Varying a minibinder against a conjugal transfer protein

The starting design is an 83-residue minibinder that lays its first strand alongside a strand of its target, a conjugal transfer protein from Bacillota, with its first helix resting nearby. Every structure and effect on binding here is a computed estimate, not a measurement.

Target: MTKTASNGTVDSDTVQEVTEFLETFFTFYPTAPDKELAYYVKDNALPPIRRNYIFSELINPVFQKSGHQLQVWISVKYRDETTKGEQISQYVLTLEKDMNWMIVQ

Starting design: MIELIKEVVKENLERYPASELSFVDDLGRYFYVSILKYPDGRYDLYMRLYNPITNKRKVYEVYDVSKEEAIKAVYSNLDEVFN

Folding the sequences together gives this model.
């Protein structure tokens, strides 16, 4: 079950656009080389994982607009192909959109 | 496999404000851990372990512990139940 809006000031199109961005990013993030991460993450705002994780889903996203930035509280579910384990980890992110969305914190 | 599980749990404990992990290995041994990291660097842990080979089961929880105590609890309970 996916939240679509949480703080009243973030419109549904933005929520959908950011959700799609984050789903794409988290699919890619666990194994992405540094060169590819740099297109999505500014100045190492998120350290690389470098584990064979398979993205499963975003859980309970909460969005809050702060000026030209967007704060996101979200849990991410992974399957770990090496340990066969499952993992749900909380992220607190700051996003900006210049031409494209980027994680800046 | 136990050593890799320890490594992944330690990384999650250090990296995230909250994590839940579960593992089932080829022998059917089960480990679940819930980790909550507070802003002051203290931890709450809840663990559930099961070894179907020895039929050992354990539920273990600690609250308001240091990082080192949290890691030690994970490692010792894994060693106790999985070995």

The binder's A18, E20 and S22 form backbone hydrogen bonds with the target's Q90, I88 and E86. From the helix, E11 makes a salt bridge with target R51, N12 hydrogen-bonds to target Q87 and S89, and R15 reaches the target loop at P48 and I49. All substitutions are in the binder and are made on the running best, initially this design.

Does Y16K/F23S impair binding? Prediction: yes, severely. Y16 ordinarily lies against target S89 and Y91, hydrogen-bonding to the latter, while F23 covers target T83 and G85. The variant has no reliable pose, plausibly because it gives up aromatic packing at both ends of the strand.

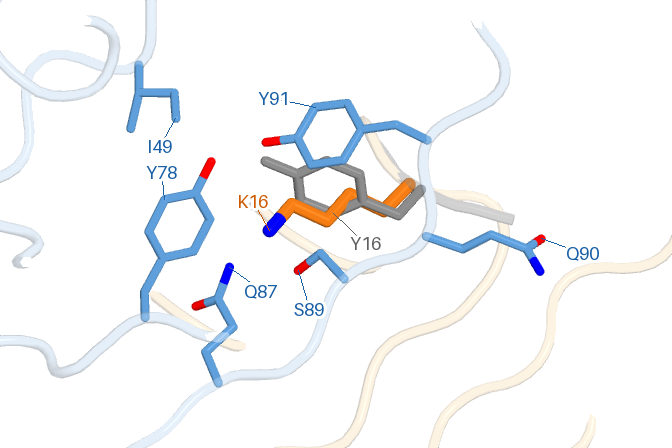
Y16K is overlaid on the earlier pose near target S89 and Y91, with the old side chain gray, the new one orange and target residues blue. Here and below, any dashes link polar atoms that lie close in one sampled model; only those that persist from model to model count as bonds in the text.

Does binding get worse or better with V8Q/N12H? Prediction: much worse, most likely. V8 only grazes the target, so a longer, polar glutamine may fit poorly, and histidine may not reproduce N12's hydrogen bonds. No dependable pose emerges to tell these possibilities apart.

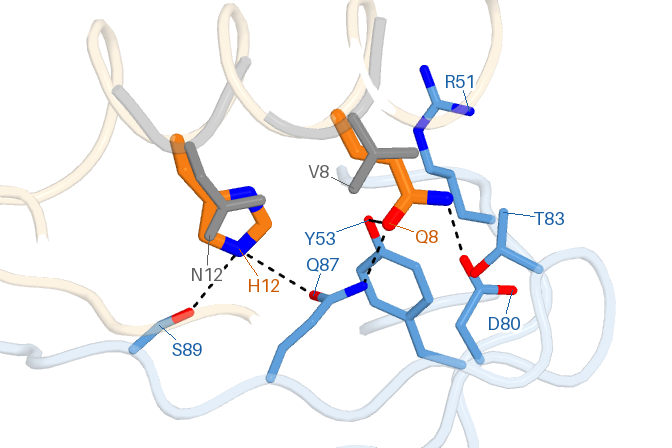
V8Q/N12H is shown with target R51, Y53, Q87 and S89.

Would R15L/E20Y help or hurt the interaction? Prediction: hurt, badly. Leucine loses arginine's hydrogen bond to the target's P48 backbone and only brushes the loop. Y20 keeps the strand pairing and adds packing against target I88, while binder N12 stops packing against target Q87.

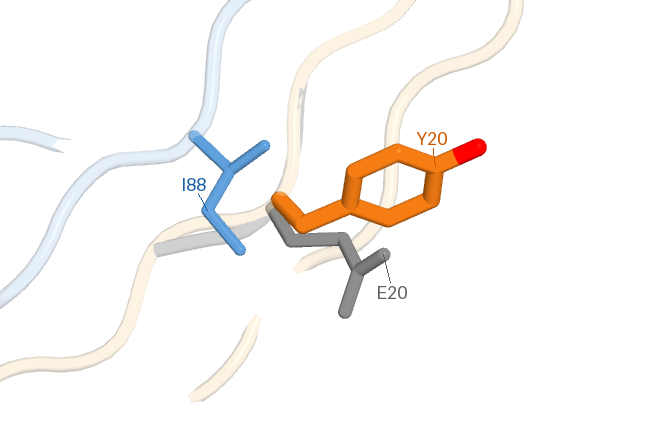
E20Y is shown beside target I88.

Is binding weakened by E11Y/N12Q/A18H/V24F? Prediction: yes, greatly. The variant removes the salt bridge, lengthens the amide at position 12, and adds bulk beside target Q90 and at the lightly touching position 24. It cannot be placed with confidence, and no single substitution can be blamed.

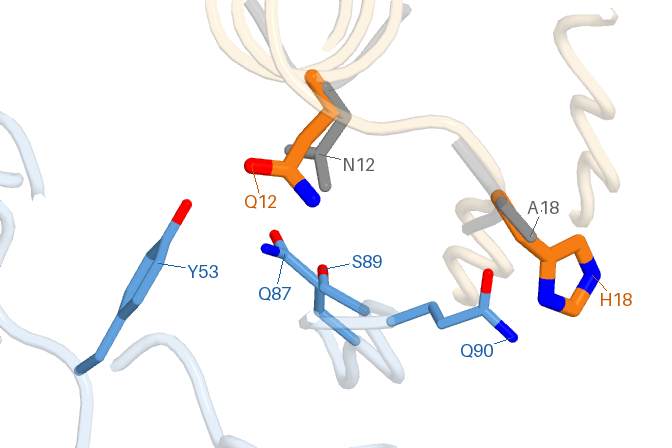
A18H and N12Q are overlaid on the earlier pose near target Q87, S89 and Q90.

Is binding worse or better with M1T/E11Q? Prediction: worse, most likely. Threonine loses methionine's contact with target T83. Q11 hydrogen-bonds to target R51 and the I49 backbone, but a neutral amide cannot form a salt bridge. Either loss could matter.

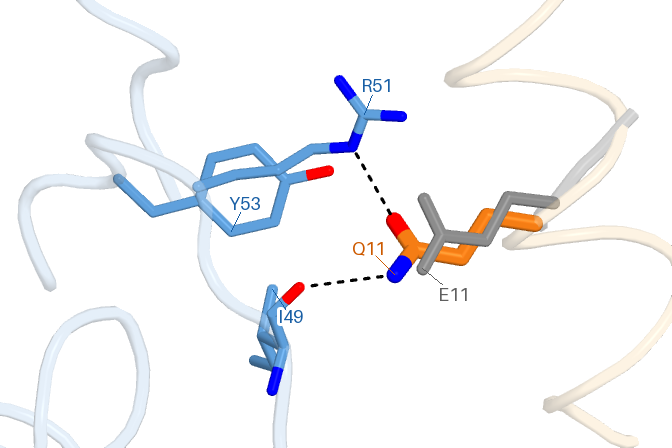
E11Q is shown with target I49, R51 and Y53.

Would E11M/E20H help or hurt? Prediction: hurt, by a wide margin. Methionine offers target R51 no countercharge, and histidine replaces a second glutamate opposite target I88. The lost charges may be responsible, but the pose is too uncertain to say.

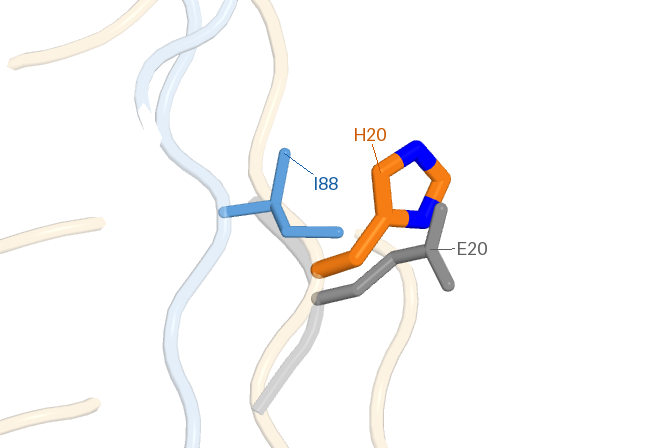
E20H appears next to target I88.

Does R15L alone impair binding? Prediction: yes. Leucine again gives up the hydrogen bond to target P48 and most of the contact with I49, suggesting that this loop suits arginine's reach and hydrogen-bond donors. The drop is smaller than with R15L/E20Y, so E20Y probably adds harm of its own.

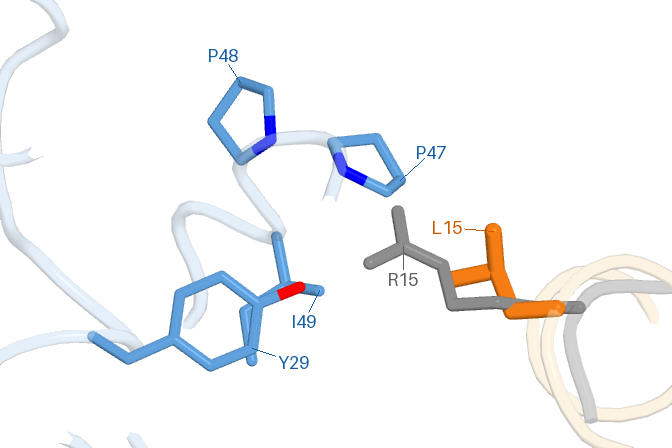
R15L is shown with target Y29, P47, P48 and I49.

Does I2V/F23Y make binding worse or better? Prediction: better, most likely. Position 2 has no lasting target contact either way. Y23 keeps the ring against target T83 and G85 while adding a hydroxyl, and binder S19 gains a hydrogen bond to target S89. Neither substitution can take sole credit, and both enter the running best.

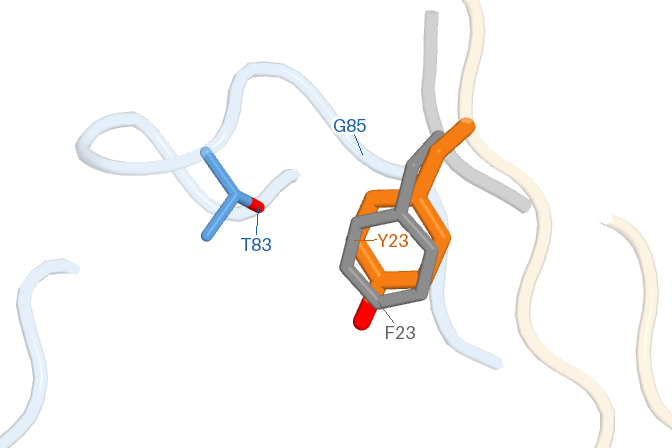
F23Y is shown beside target T83 and G85.

Would A18I/E20L help or hurt the interaction? Prediction: hurt. Both positions keep their backbone hydrogen bonds, I18 still rests on target Q90, and L20 adds hydrophobic contact with target I88. Binder S19, however, loses its new hydrogen bond.

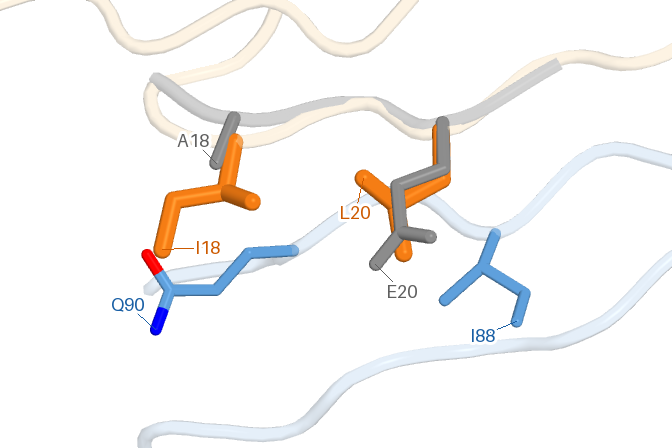
A18I/E20L is shown with target I88 and Q90.

Does E20L by itself weaken binding? Prediction: yes, sharply. Leucine again meets target I88 and the S19 bond again disappears, so the contacts do not explain why adding A18I softens the damage. Glutamate may contribute through its charge or by keeping the strand's surface polar.

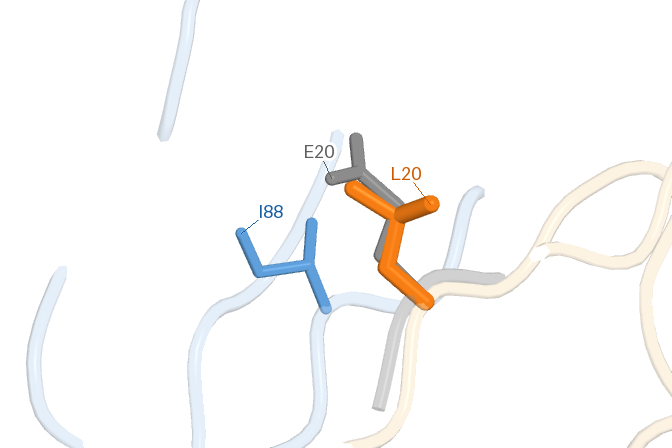
E20L appears opposite target I88.

Is binding worse or better with A73I? Prediction: worse, most likely. Neither residue engages the target from this site in the binder's second helix. The bulkier, branched isoleucine may suit the helix less well.

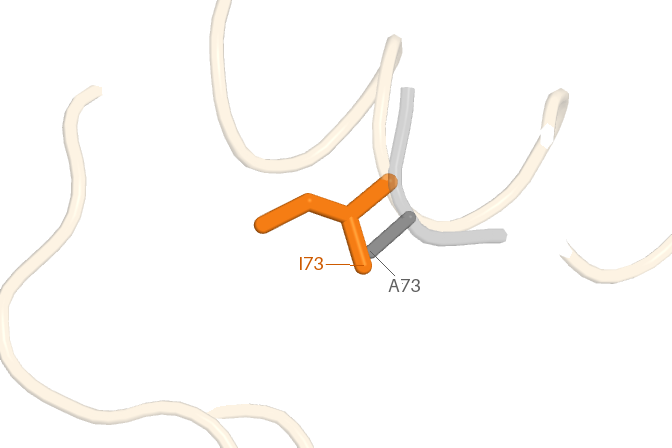
A73I is shown with no target residue nearby.

Would V65I/L78I help or hurt? Prediction: hurt. These sites, in the binder's fourth strand and second helix, stay off the interface. Yet S19 loses its bond to target S89 and Y23 its packing against target G85, perhaps through a shift in the binder's fold.

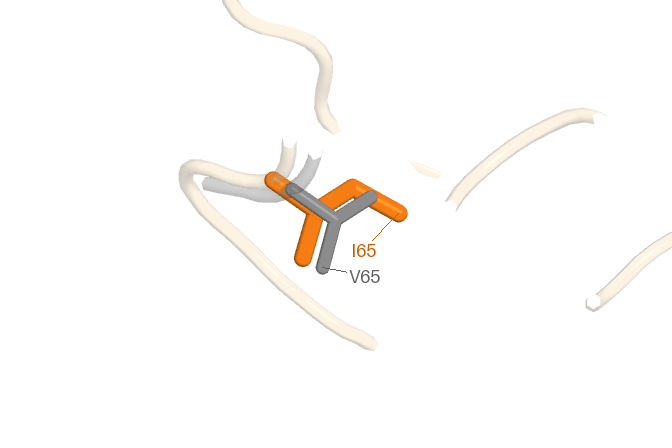
V65I is shown with no target residue in range.

Does Y16D/A18G/E20A/L21F impair binding? Prediction: yes, heavily. Aspartate loses tyrosine's hold on target S89 and Y91, and binder M1 and L4 leave target T83. The strand pairing survives, F21 lies against target Q87 as leucine does, and binder G18, P17 and S22 gain contacts, apparently too little to compensate.

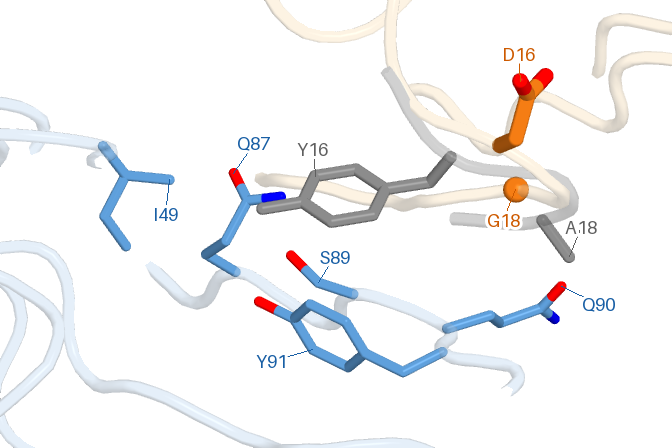
A18G and Y16D are shown with target S89, Q90 and Y91.

Does binding get worse or better with K56E? Prediction: better, most likely. Neither side chain makes steady contact with the target from the fourth strand. Elsewhere, binder I5 settles against target T83 and the S19 bond drops out, so that bond seems dispensable. The charge reversal may act indirectly, though the contacts give no clear reason. K56E joins the running best.

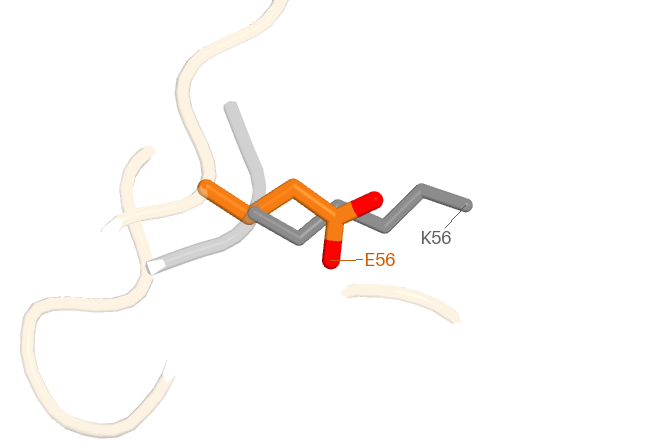
K56E is shown without any neighboring target residue.

Would M1S/I5N/V8Y/S22R help or hurt? Prediction: hurt, severely. Polar residues replace the two hydrophobic ones at positions 1 and 5 against target T83, tyrosine replaces a valine now packed against target R51, and arginine enters the paired strand. No reliable pose remains, possibly from both lost packing and crowding.

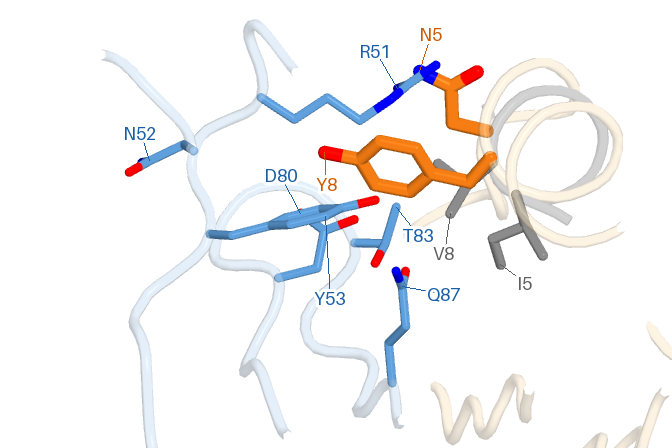
V8Y and I5N are overlaid on the earlier pose near target R51, Y53 and T83.

Is binding impaired by E7R/N12D? Prediction: yes, greatly. The binder adopts a different pose in which neither new residue holds the target. E7 only skims target R51, whereas N12 bonds to target Q87 and S89, so losing asparagine's donor group is a plausible cause. Repulsion between R7 and target R51 could also contribute.

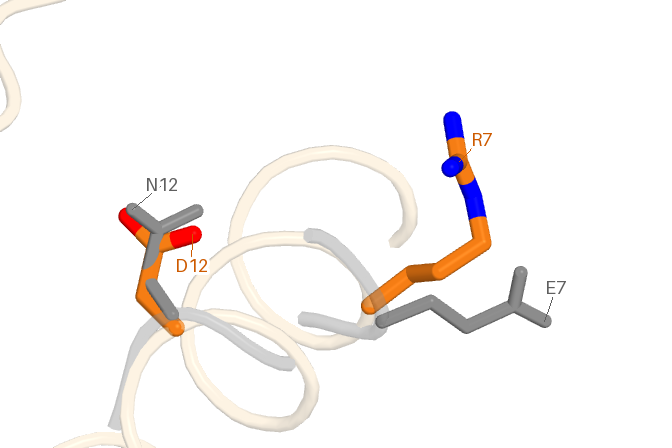
N12D and E7R are shown with the old binder overlaid on the new pose and no target residue nearby.

Does Y43F make binding worse or better? Prediction: worse, most likely. This third-strand site has no steady target contact with either ring, but binder I5 and N12 lose their packing against target T83 and Q87, respectively. The hydroxyl may help organize the binder itself.

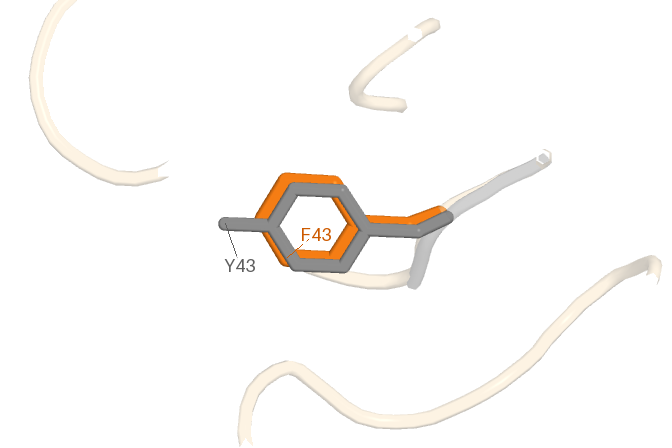
Y43F is shown with no target residue close by.

Would R48E/L49T/N55G/V74S help or hurt? Prediction: help. All four sit off the interface, in the third and fourth strands and second helix. Binder S19 regains its bond to target S89, while L4 stops packing against target T82 and T83, and N12 against Q87. This mixed exchange does not explain the gain. All four are carried into the running best.

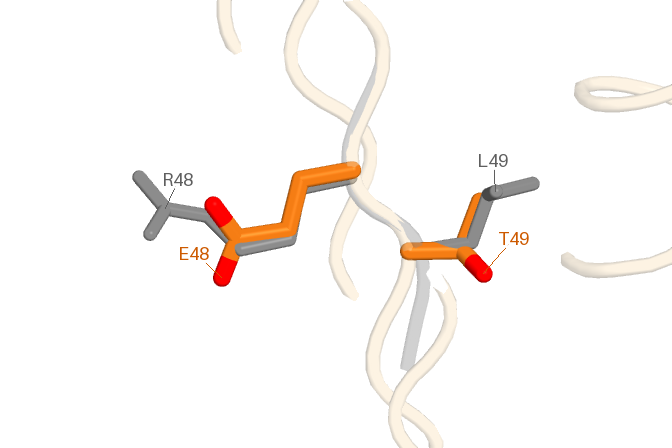
R48E and L49T are shown with no target residue in range.

Does R15W/S19N impair binding? Prediction: yes, severely. In the running best, R15 hydrogen-bonds to target Y29 and the P47 and P48 backbones, and tryptophan keeps none of this. N19 retains the bond to target S89 and packs there too, but binder N12 and Y16 lose their hydrogen bonds to target S89 and Y91, respectively. The disruption seems to spread across neighboring contacts.

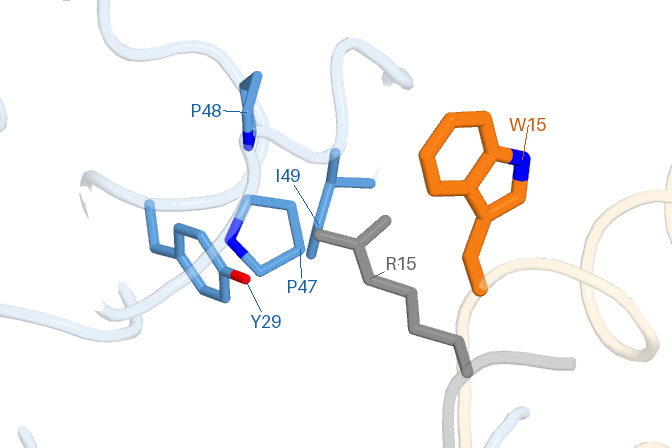
R15W is shown with target Y29, P47, P48 and I49.

The best design overall carries I2V/F23Y/R48E/L49T/N55G/K56E/V74S. It is predicted to bind far better than the start, with a confidently modelled interface.

Final design: MVELIKEVVKENLERYPASELSYVDDLGRYFYVSILKYPDGRYDLYMETYNPITGERKVYEVYDVSKEEAIKASYSNLDEVFN

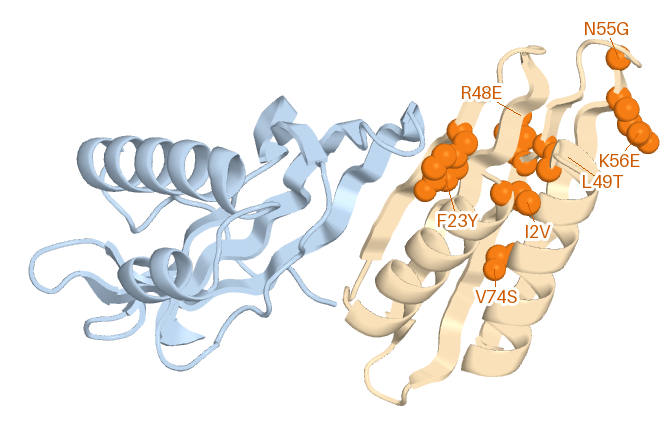
The final complex has the target in pale blue and the binder in pale orange, with side chains that differ from the start as orange spheres.

For this target, the predictions favor a binder strand paired through positions 18, 20 and 22 with target Q90, I88 and E86. Glutamate is preferred at 20, even though leucine adds packing. Aromatic residues flank the strand, with Y16 against target S89 and Y91, and Y23 against target T83 and G85.

Along the helix, they favor arginine at 15 for the target's P47 to I49 loop. On the less certain evidence of combined substitutions, they also favor an acid at 11 for target R51, asparagine at 12 for target Q87 and S89, a compact residue at 8, and hydrophobic side chains at 1 and 5 for target T83. They argue against trading the interface's charged and hydrogen-bonding residues for hydrophobic bulk. The predicted gains come from preserving that chemistry and changing mostly residues outside the interface, although even conservative substitutions there can carry a cost.